Teaching a nanobody to grip a mixed patch on a DUF6894 domain

How does one small protein hold a patch that is greasy in one spot and charged in the next? The target is a DUF6894 domain-containing protein from Alphaproteobacteria. Along its helices, Ala27, Ala30, Tyr31, Tyr35 and Leu39 offer nonpolar or aromatic surface, but Arg34, Asp38 and Arg41 sit among them with charges of both signs. Nearby loops add the acids Asp16, Glu18 and Glu21, along with His14, Gly19, Thr20 and Leu22. A binder has to cover the greasy parts without stranding a charge or bringing like charges together.

Target sequence: MPRFFFNVHDGSEHPDAEGTELPDIAAARAYAVRYFGDLLRGDPCAFWNGEEWKMEVTDEAGLLLFSLHFHGVDSPALAPHGPTILI

The binder is a nanobody, a single antibody domain that usually makes contact through three loops, CDR1, CDR2 and CDR3. Residues are numbered sequentially along each chain.

Starting nanobody: QVQLVESGGGLVQVGGSLRLSCVVSGSVSDSSIMGWYRQAPGKRREMVADIISEDDIVYAGSVKGRFTISRDNAKKTSYLQMNNVKPEDTGVYYCRLNRLHHYWGQGTQVTVSS

Here is the predicted structure of the unmutated complex.
Amino acid sequence: MPRFFFNVHDGSEHPDAEGTELPDIAAARAYAVRYFGDLLRGDPCAFWNGEEWKMEVTDEAGLLLFSLHFHGVDSPALAPHGPTILI
Amino acid sequence: QVQLVESGGGLVQVGGSLRLSCVVSGSVSDSSIMGWYRQAPGKRREMVADIISEDDIVYAGSVKGRFTISRDNAKKTSYLQMNNVKPEDTGVYYCRLNRLHHYWGQGTQVTVSS
Repeated sequence: MPRFFFNVHDGSEHPDAEGTELPDIAAARAYAVRYFGDLLRGDPCAFWNGEEWKMEVTDEAGLLLFSLHFHGVDSPALAPHGPTILI
Repeated sequence: QVQLVESGGGLVQVGGSLRLSCVVSGSVSDSSIMGWYRQAPGKRREMVADIISEDDIVYAGSVKGRFTISRDNAKKTSYLQMNNVKPEDTGVYYCRLNRLHHYWGQGTQVTVSS
């Protein structure tokens, strides 16, 4: 069963040293979405500190298979008054 | 800190059944991916079952059809129902929680005797 490594970058590096065995790439994609969503739900205020959050998924050889990226973008409507802390 | 406590291990005869439990305590709540792993003597730790979502559960091929993983989010507990156990199922069974780090319990020994 292939092993996938879900490396997280949320302003800090969180390499996945152990990985997770999953049957195929489709399962790895589903795992990645659920895992990334879980992380975002757990710390919603930290997200808006301006860091791009990403998850880079590799195989056992370290080959990048796919990545997820998540960032917020303020509209110009917020710029003249500075950032509004919504959460 | 997050703690995982496995229970339910022990001696079981070939073809028998055993149910393992893993209780999560600490500040990490119901949001994390949980699974069960095992390690036999002289082998690396291998995946037994993972709950990715309510409808997306992964089993190792060697346990598919015999083992069932479930969880109770209200009790922060994961279960592994082991049916029709075989000698190759002998090992230390670990509960795992993956949230930026892999959190592991201390493990519970399962010994299958003939």

Structures and outcomes alike are computed, not measured: the effect of each replacement is inferred from how a structure prediction model rates the interface. The start is the first current lead, and its predicted placement on the target is too uncertain for contacts to be read.

What happens when CDR3 of the nanobody changes by one residue, Asn98 to Gln? The replacement is predicted to be harmful, and the start remains the current lead. Gln carries the same amide group as Asn on a side chain one carbon longer. Neither version has a dependable predicted pose, so the contacts cannot say why the longer one does worse.

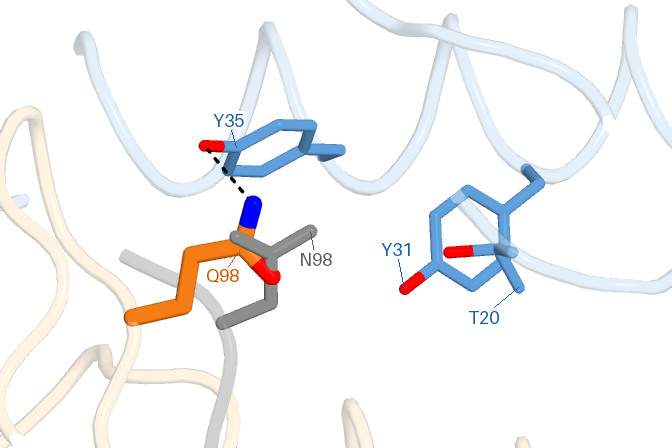
Asn98 to Gln on the nanobody, with the old side chain in gray, the new one in orange and target residues Thr20, Tyr31 and Tyr35 in blue. These views use one predicted model apiece and draw its polar contacts as dashes; the text follows the consensus of the predictions, so the two can differ.

What if that same Asn98 to Gln comes with Ser31 to Thr in CDR1 and His102 to Lys in CDR3? The trio underperforms the current lead in silico, so the lead stays. The placement is again too uncertain to interpret, both before and after. No single member of the trio can be blamed.

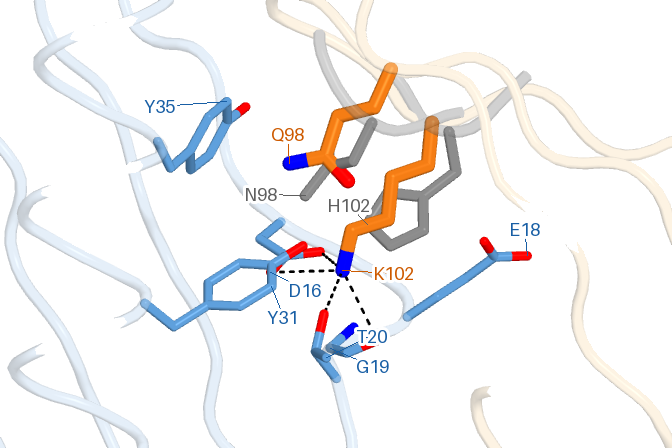
His102 to Lys and Asn98 to Gln on the nanobody, with target residues Asp16, Glu18, Gly19, Thr20, Tyr31 and Tyr35.

And if Ser31 to Thr is joined instead by Ser32 to Val, also in CDR1, and Asp50 to Met in CDR2? This set outperforms the current lead in silico and is carried forward. Contacts now become readable. The side chain of Thr31 hydrogen-bonds to the target's Asp38 and lies against Arg34 and Arg41, while its backbone hydrogen-bonds to Arg34. Val32 just reaches Asp38, and Met50 rests on Thr20 and Tyr31. Met plausibly suits the tyrosine's ring better than a charged Asp would, but the three replacements arrive together and share the credit.

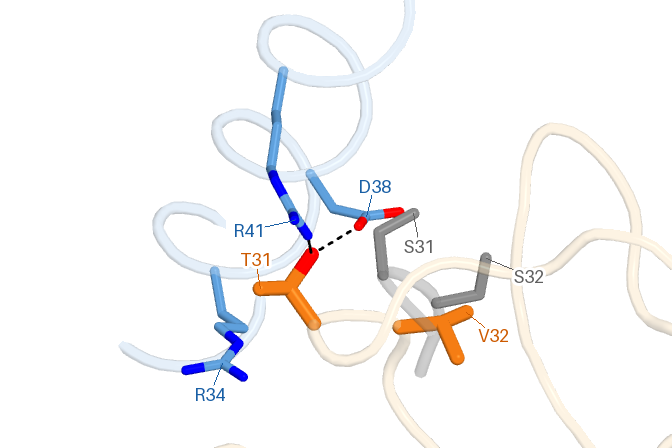
Ser31 to Thr and Ser32 to Val on the nanobody, with target residues Arg34, Asp38 and Arg41.

Can the new lead take two aromatic residues in CDR2, Ser53 to Tyr and Asp56 to Phe, along with Arg96 to Ser in CDR3? Together they are predicted to be very harmful, and the lead stays. Before the change, Ser53 lies against the target's Arg34 and Asp56 lightly meets Ala30. Arg96 does more: its side chain hydrogen-bonds to Thr20, Tyr31 and the backbone of Gly19. Afterward no pose is reliable. Ser is far shorter than Arg, so losing that reach may be part of the problem, though the round cannot separate the three.

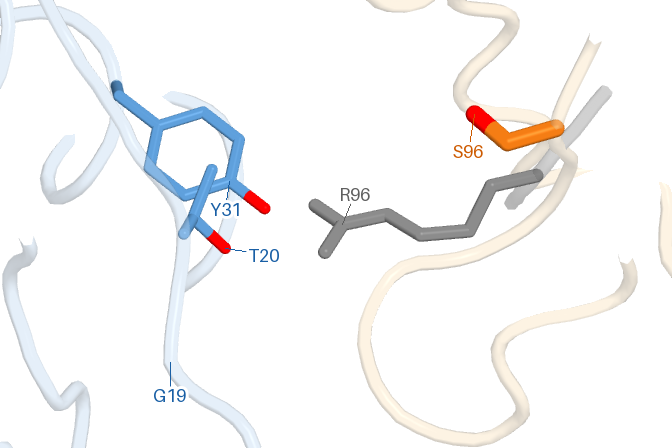
Arg96 to Ser on the nanobody, with target residues Gly19, Thr20 and Tyr31.

How does Asn98 to Gln fare when tried alone on this lead? Here it outperforms in silico and is carried forward. Asn98 hydrogen-bonds to the target's Tyr31 and lies against Tyr35. Gln98 keeps both contacts and adds a hydrogen bond to Asp16, perhaps because its side chain is longer. There is a cost nearby, where the nanobody's Ile52 loses its backbone hydrogen bond to Arg34 and its packing there. The same replacement does worse on the start, which lacks Thr31, Val32 and Met50, so a residue's value depends on the sequence around it.

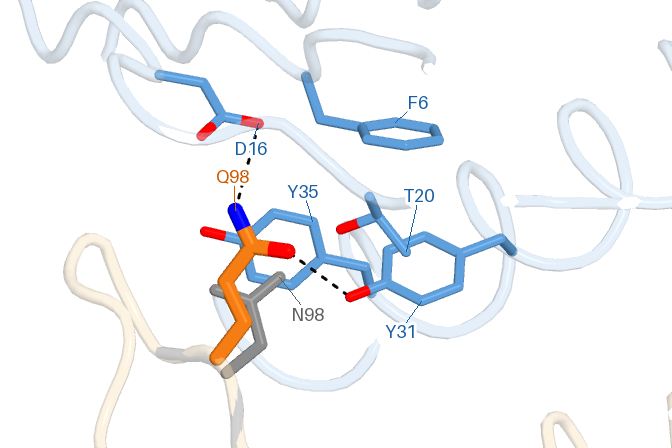
Asn98 to Gln on the nanobody, with target residues Phe6, Asp16, Thr20, Tyr31 and Tyr35.

What do Ile33 to Val in CDR1, Ile52 to Trp in CDR2 and Arg96 to Met in CDR3 do as a group? They are predicted to be very harmful, and the lead stays. In the lead, Ile33 nestles against the target's Tyr31, Arg34 and Tyr35, Ile52 covers Ala30 and Tyr31, and Arg96 hydrogen-bonds to Thr20 and Tyr31. The changed design has no dependable pose. Met cannot replace the hydrogen bonds of Arg, which may contribute, but the other two positions also matter in the old pose.

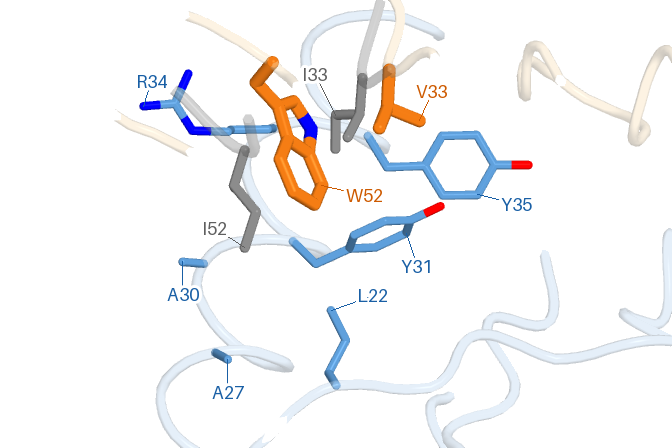
Ile52 to Trp and Ile33 to Val on the nanobody, with target residues Leu22, Ala27, Ala30, Tyr31, Arg34 and Tyr35.

Could larger aromatic side chains help at Ser29 in CDR1, changed to Trp, and at Arg96 in CDR3, changed to Tyr? The pair underperforms the lead by a wide margin in silico and is dropped. Ser29 hydrogen-bonds to the target's Asp38 and Arg41, and Arg96 to Thr20 and Tyr31. With both replaced, the predicted placement can no longer be trusted. Trp is much bulkier than Ser and may not fit where Ser does, but the round does not show which change does the damage.

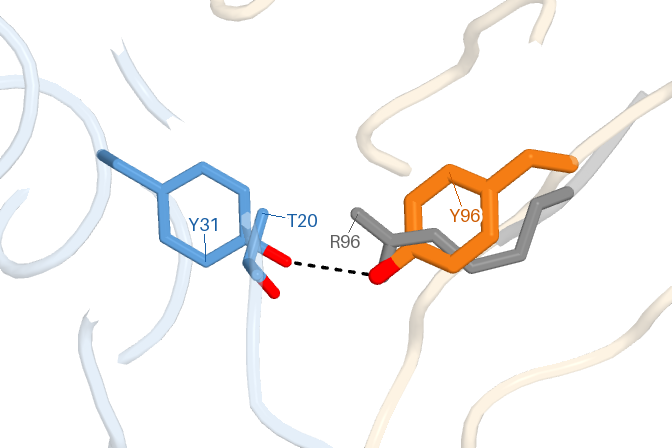
Arg96 to Tyr on the nanobody, with target residues Thr20 and Tyr31.

How much does one carbon matter at the tip of CDR3, where Leu100 becomes Val? This single replacement is predicted to be severely harmful, and the lead stays. Leu100 sits against the target's Val8, His14 and Leu39, while its backbone hydrogen-bonds to Tyr35. With Val100, the model offers no reliable pose. Both side chains are greasy, so the likelier issue is shape: Val is smaller and branches right beside the backbone.

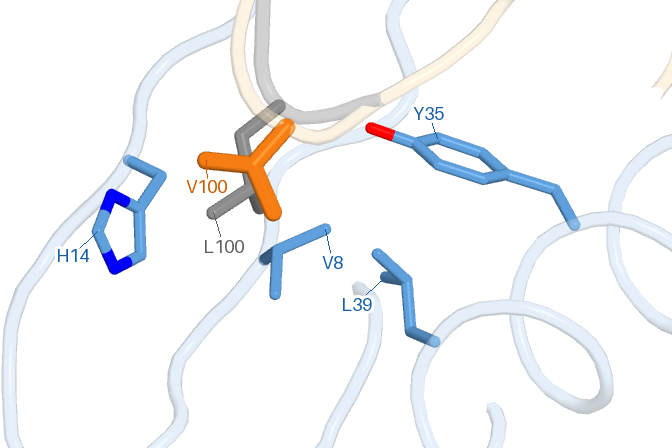
Leu100 to Val on the nanobody, with target residues Val8, His14, Tyr35 and Leu39.

Does Ile, with as many carbons as Leu, do any better at position 100 when Ser29 also becomes His? Leu100 to Ile with Ser29 to His falls far below the lead in silico, and neither is kept. The contacts at stake are those of Leu100 with Val8, His14, Leu39 and Tyr35, and the hydrogen bonds from Ser29 to Asp38 and Arg41. None can be read with confidence afterward. Ile, like Val, branches next to the backbone, which fits the idea that shape counts here, but His29 may share the blame.

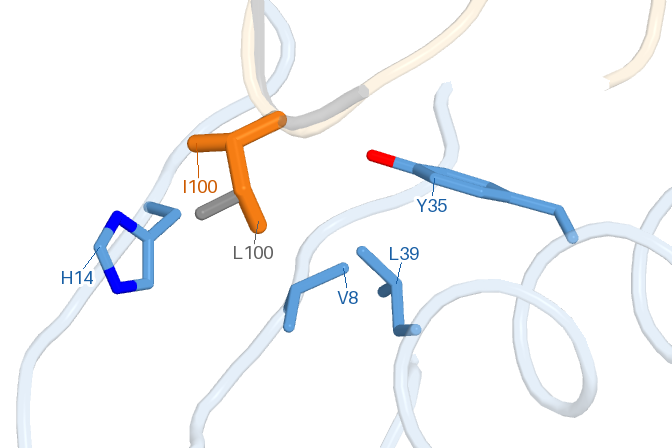
Leu100 to Ile on the nanobody, with target residues Val8, His14, Tyr35 and Leu39.

What follows from trimming CDR2 by a single carbon, Ile52 to Val? The replacement is predicted to be very harmful, so the lead stays. Ile52 touches the target's Ala30 and Tyr31; Val52 keeps Tyr31 and gains a backbone hydrogen bond to Arg34, but gives up Ala30, probably because it is shorter. Elsewhere, the nanobody's Arg71 comes close to the like-charged Arg34, Thr31 stops packing against Asp38, and Val32 and Met47 lose backbone hydrogen bonds to Asp38 and Glu21. These changes point the same way as the result, but do not fully account for its size.

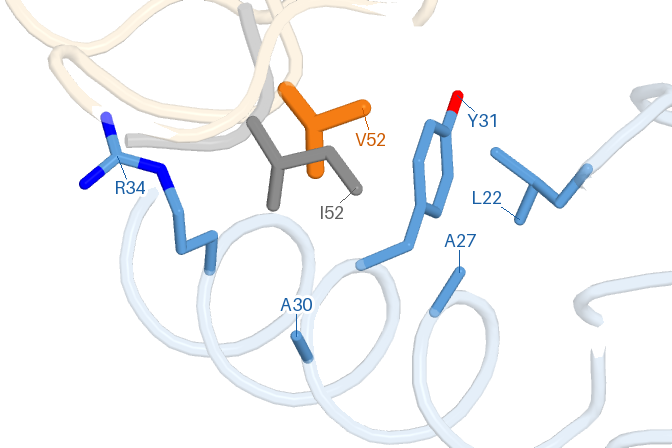
Ile52 to Val on the nanobody, with target residues Leu22, Ala27, Ala30, Tyr31 and Arg34.

Can one positive charge stand in for another in CDR3, with Arg99 to Lys? The replacement outperforms the lead in silico and is carried forward. Arg99 forms a salt bridge with the target's Asp38. Lys99 retains it, as its matching charge would suggest, and adds a backbone hydrogen bond to Tyr35. Around it, Ile52 regains a backbone hydrogen bond to Arg34, and Gln98 now packs against Tyr31 and hydrogen-bonds to Tyr35. In exchange, Gln98 loses Asp16, Leu100 loses its backbone bond to Tyr35, and the nanobody's Asp30 loses a salt bridge with Arg41. Why the balance comes out favorable is not obvious from the contacts.

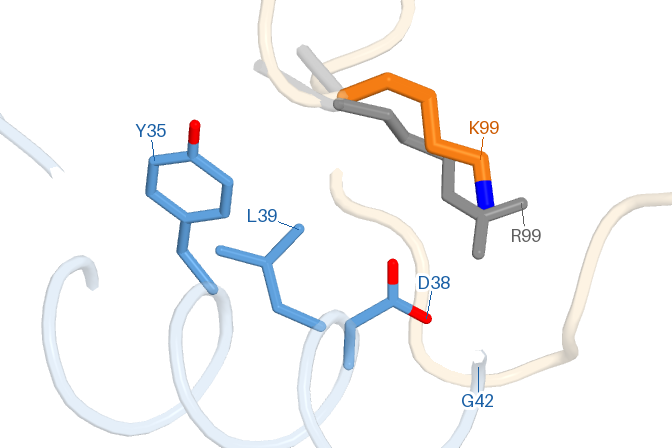
Arg99 to Lys on the nanobody, with target residues Tyr35, Asp38, Leu39 and Gly42.

Does CDR1 need a greasy residue at position 33, or will Ile33 to Ser do? Ser is predicted to be very harmful, and the lead stays. Ile33 lies against the target's Tyr31, Arg34 and Tyr35, and with Ser33 the pose is no longer dependable. Ser is small and polar, so it probably cannot supply the nonpolar surface that Ile does. Here the replacement stands alone, so the loss belongs to this position.

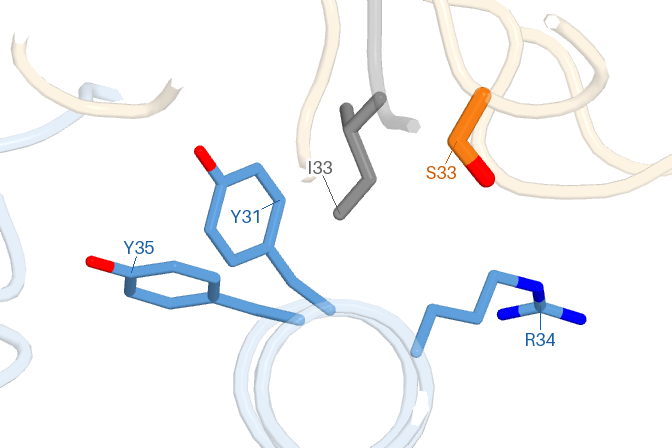
Ile33 to Ser on the nanobody, with target residues Tyr31, Arg34 and Tyr35.

What if position 33 goes the other way in size, Ile33 to Tyr, with Thr31 to Glu beside it? The pair underperforms severely in silico and is set aside. Thr31 hydrogen-bonds to the target's Asp38 and lies against it and Arg34, while Ile33 keeps its three helix contacts. Neither set survives in a pose that can be trusted. Glu31 would bring a negative charge toward the negative Asp38, a likely strain, although Tyr33 may be equally at fault.

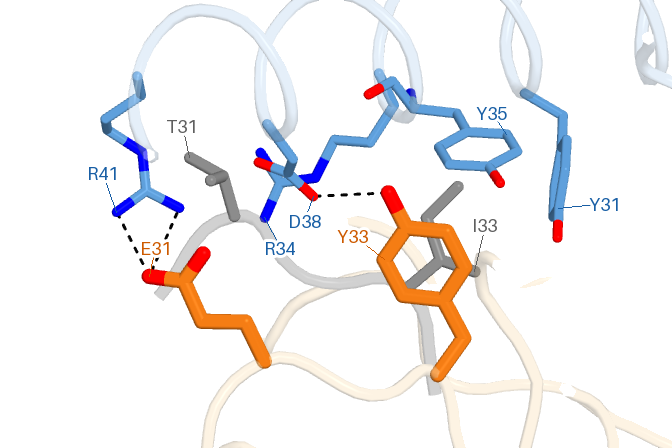
Ile33 to Tyr and Thr31 to Glu on the nanobody, with target residues Tyr31, Arg34, Tyr35, Asp38 and Arg41.

How does the lead respond to Glu54 to Pro in CDR2 together with His102 to Lys in CDR3? The pair is predicted to be helpful and is carried forward. Glu54 has no steady partner on the target, and Pro54 only brushes Arg34. His102 hydrogen-bonds to Glu18 and rests on it; Lys102 forms a salt bridge with Asp16 and lies against Glu18 and Gly19. Nearby, Met50 trades Thr20 for Leu22, Ile52 reaches Ala27, and Ser29 no longer packs on Arg41. A positive Lys plausibly suits this acidic corner, but no round separates it from Pro54.

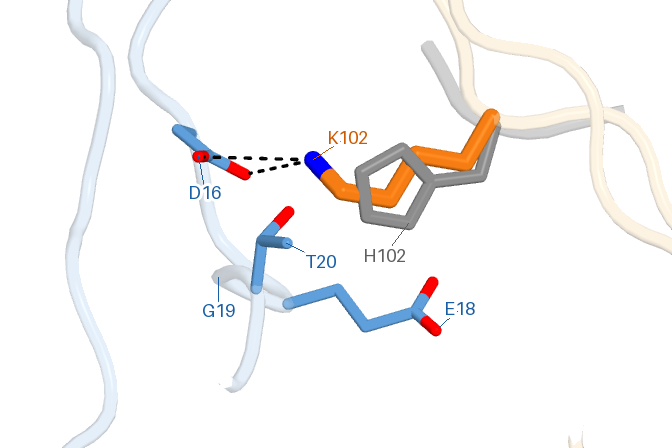
His102 to Lys on the nanobody, with target residues Asp16, Glu18, Gly19 and Thr20.

Does CDR2 need its charge at position 56, or can Asp56 become Leu? The replacement is predicted to be harmless: it performs about the same as the lead, which stays as it is. Asp56 lies against the target's Ala30, and Leu56 touches it only lightly. Met50 picks up Thr20 again, while Ile52 lets go of Ala27. Asp56 has no charged partner on the target, which may be why losing its charge costs so little.

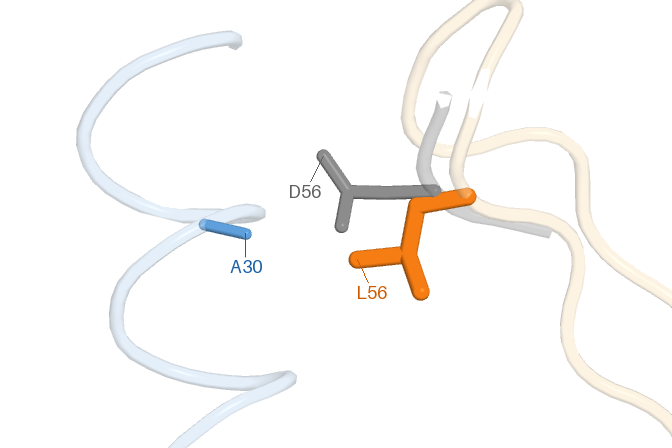
Asp56 to Leu on the nanobody, with target residue Ala30.

What comes of Ile33 to Tyr in CDR1, Pro54 back to Glu in CDR2 and Gln98 to Leu in CDR3? The combination is predicted to be very harmful, and the lead stays. Ile33 holds Tyr31, Arg34 and Tyr35; Pro54 brushes Arg34; Gln98 both hydrogen-bonds to and packs against Tyr31 and Tyr35. The new design has no reliable pose. Leu98 could still offer greasy contact but no side-chain hydrogen bonds, one possible reason among three changes.

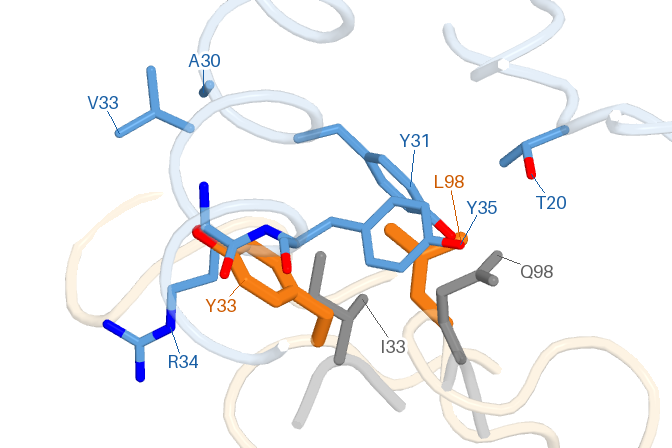
Gln98 to Leu and Ile33 to Tyr on the nanobody, laid onto the earlier design's pose, with target residues Thr20, Ala30, Tyr31, Val33, Arg34 and Tyr35.

With Asp16 nearby, what does a positive charge do at position 98, Gln98 to Arg? It underperforms the lead by a wide margin in silico and is not kept. Arg98 does form a salt bridge with the target's Asp16, still packs against Tyr31 and Tyr35, and still hydrogen-bonds to Tyr35. But the hydrogen bond to Tyr31 goes, and so do three contacts elsewhere: Ile52 with Ala27, Arg96 with Thr20, and Lys102 with Glu18. The bulkier Arg may disturb its neighbors, so an added salt bridge is no guarantee of a better predicted interface.

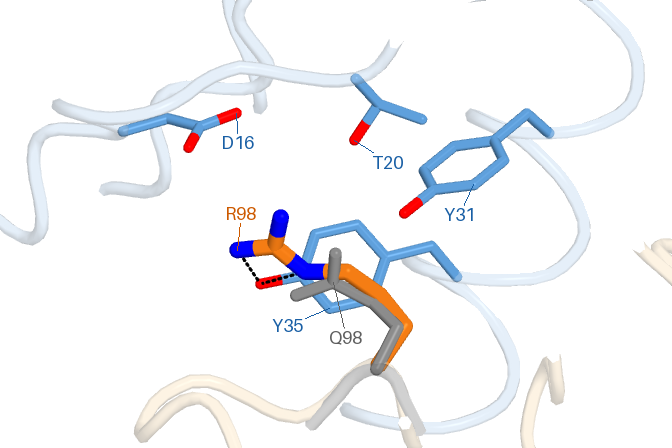
Gln98 to Arg on the nanobody, with target residues Asp16, Thr20, Tyr31 and Tyr35.

Can tyrosine serve at both Ser53 in CDR2 and Arg96 in CDR3? Ser53 to Tyr with Arg96 to Tyr is predicted to be very harmful, and the lead stays. Tyr53 still lies against the target's Arg34, as Ser53 does. Tyr96 keeps the hydrogen bond to Tyr31 but loses the one to Thr20, perhaps because it is shorter than Arg. Leu100 gains a backbone hydrogen bond to Tyr35, yet Thr31 loses its backbone bond to Arg34 and its packing on Asp38, and Ile52 loses Ala27.

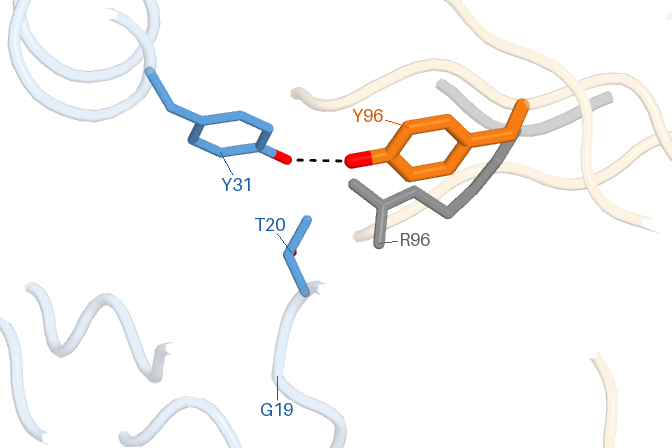
Arg96 to Tyr on the nanobody, with target residues Gly19, Thr20 and Tyr31.

The best design overall is therefore the lead that gained Pro54 and Lys102. It differs from the start by Ser31 to Thr, Ser32 to Val, Asp50 to Met, Glu54 to Pro, Asn98 to Gln, Arg99 to Lys and His102 to Lys. It far outperforms the start in silico, and its interface is predicted with confidence. Whether it binds in reality is unknown.

Best nanobody: QVQLVESGGGLVQVGGSLRLSCVVSGSVSDTVIMGWYRQAPGKRREMVAMIISPDDIVYAGSVKGRFTISRDNAKKTSYLQMNNVKPEDTGVYYCRLQKLHKYWGQGTQVTVSS

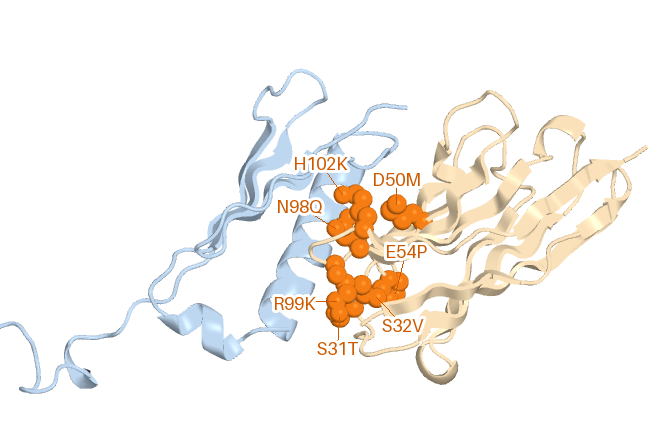
The whole final complex, with the target in pale blue, the nanobody in pale orange and the side chains that differ from the start as orange spheres.

What does this target want from a binder? The predictions favor a greasy core whose shape is closely matched. Ile33 against Tyr31, Arg34 and Tyr35, Ile52 against Ala27, Ala30 and Tyr31, and Leu100 against Val8, His14 and Leu39 each do far worse after a single replacement: Ser at 33, Val at 52, Val at 100. Greasiness alone is not enough, since Val falls short at two of these positions.

Around that core, the predictions favor polar side chains that fit. At position 98, Gln suits the pair Tyr31 and Tyr35; it outperforms Asn once the pose is settled, and Arg is far worse. Arg96 reaches Thr20 and Tyr31, and every design that replaces it with Ser, Met or Tyr does far worse, though always with other changes present. Ser29 and Thr31, near Asp38, look worth keeping on similarly shared evidence. A negative charge at 31 is best avoided.

Positive charge is favored where the target is acidic. Lys does better than Arg at 99, although its salt bridge with Asp38 is absent from the final predicted contacts, leaving a backbone bond to Tyr35. Lys102 faces Asp16 and Glu18, with its benefit still tied to Pro54. Position 56 is more forgiving, as Leu does about as well as Asp. Met47 and Trp104, in the framework outside the loops, also touch the target, at Met1 and Glu21 and at Glu18, but remain untested.

The broadest caution is to judge a replacement by the whole interface it leaves behind, not by the one contact it adds, and to try it again when the background changes.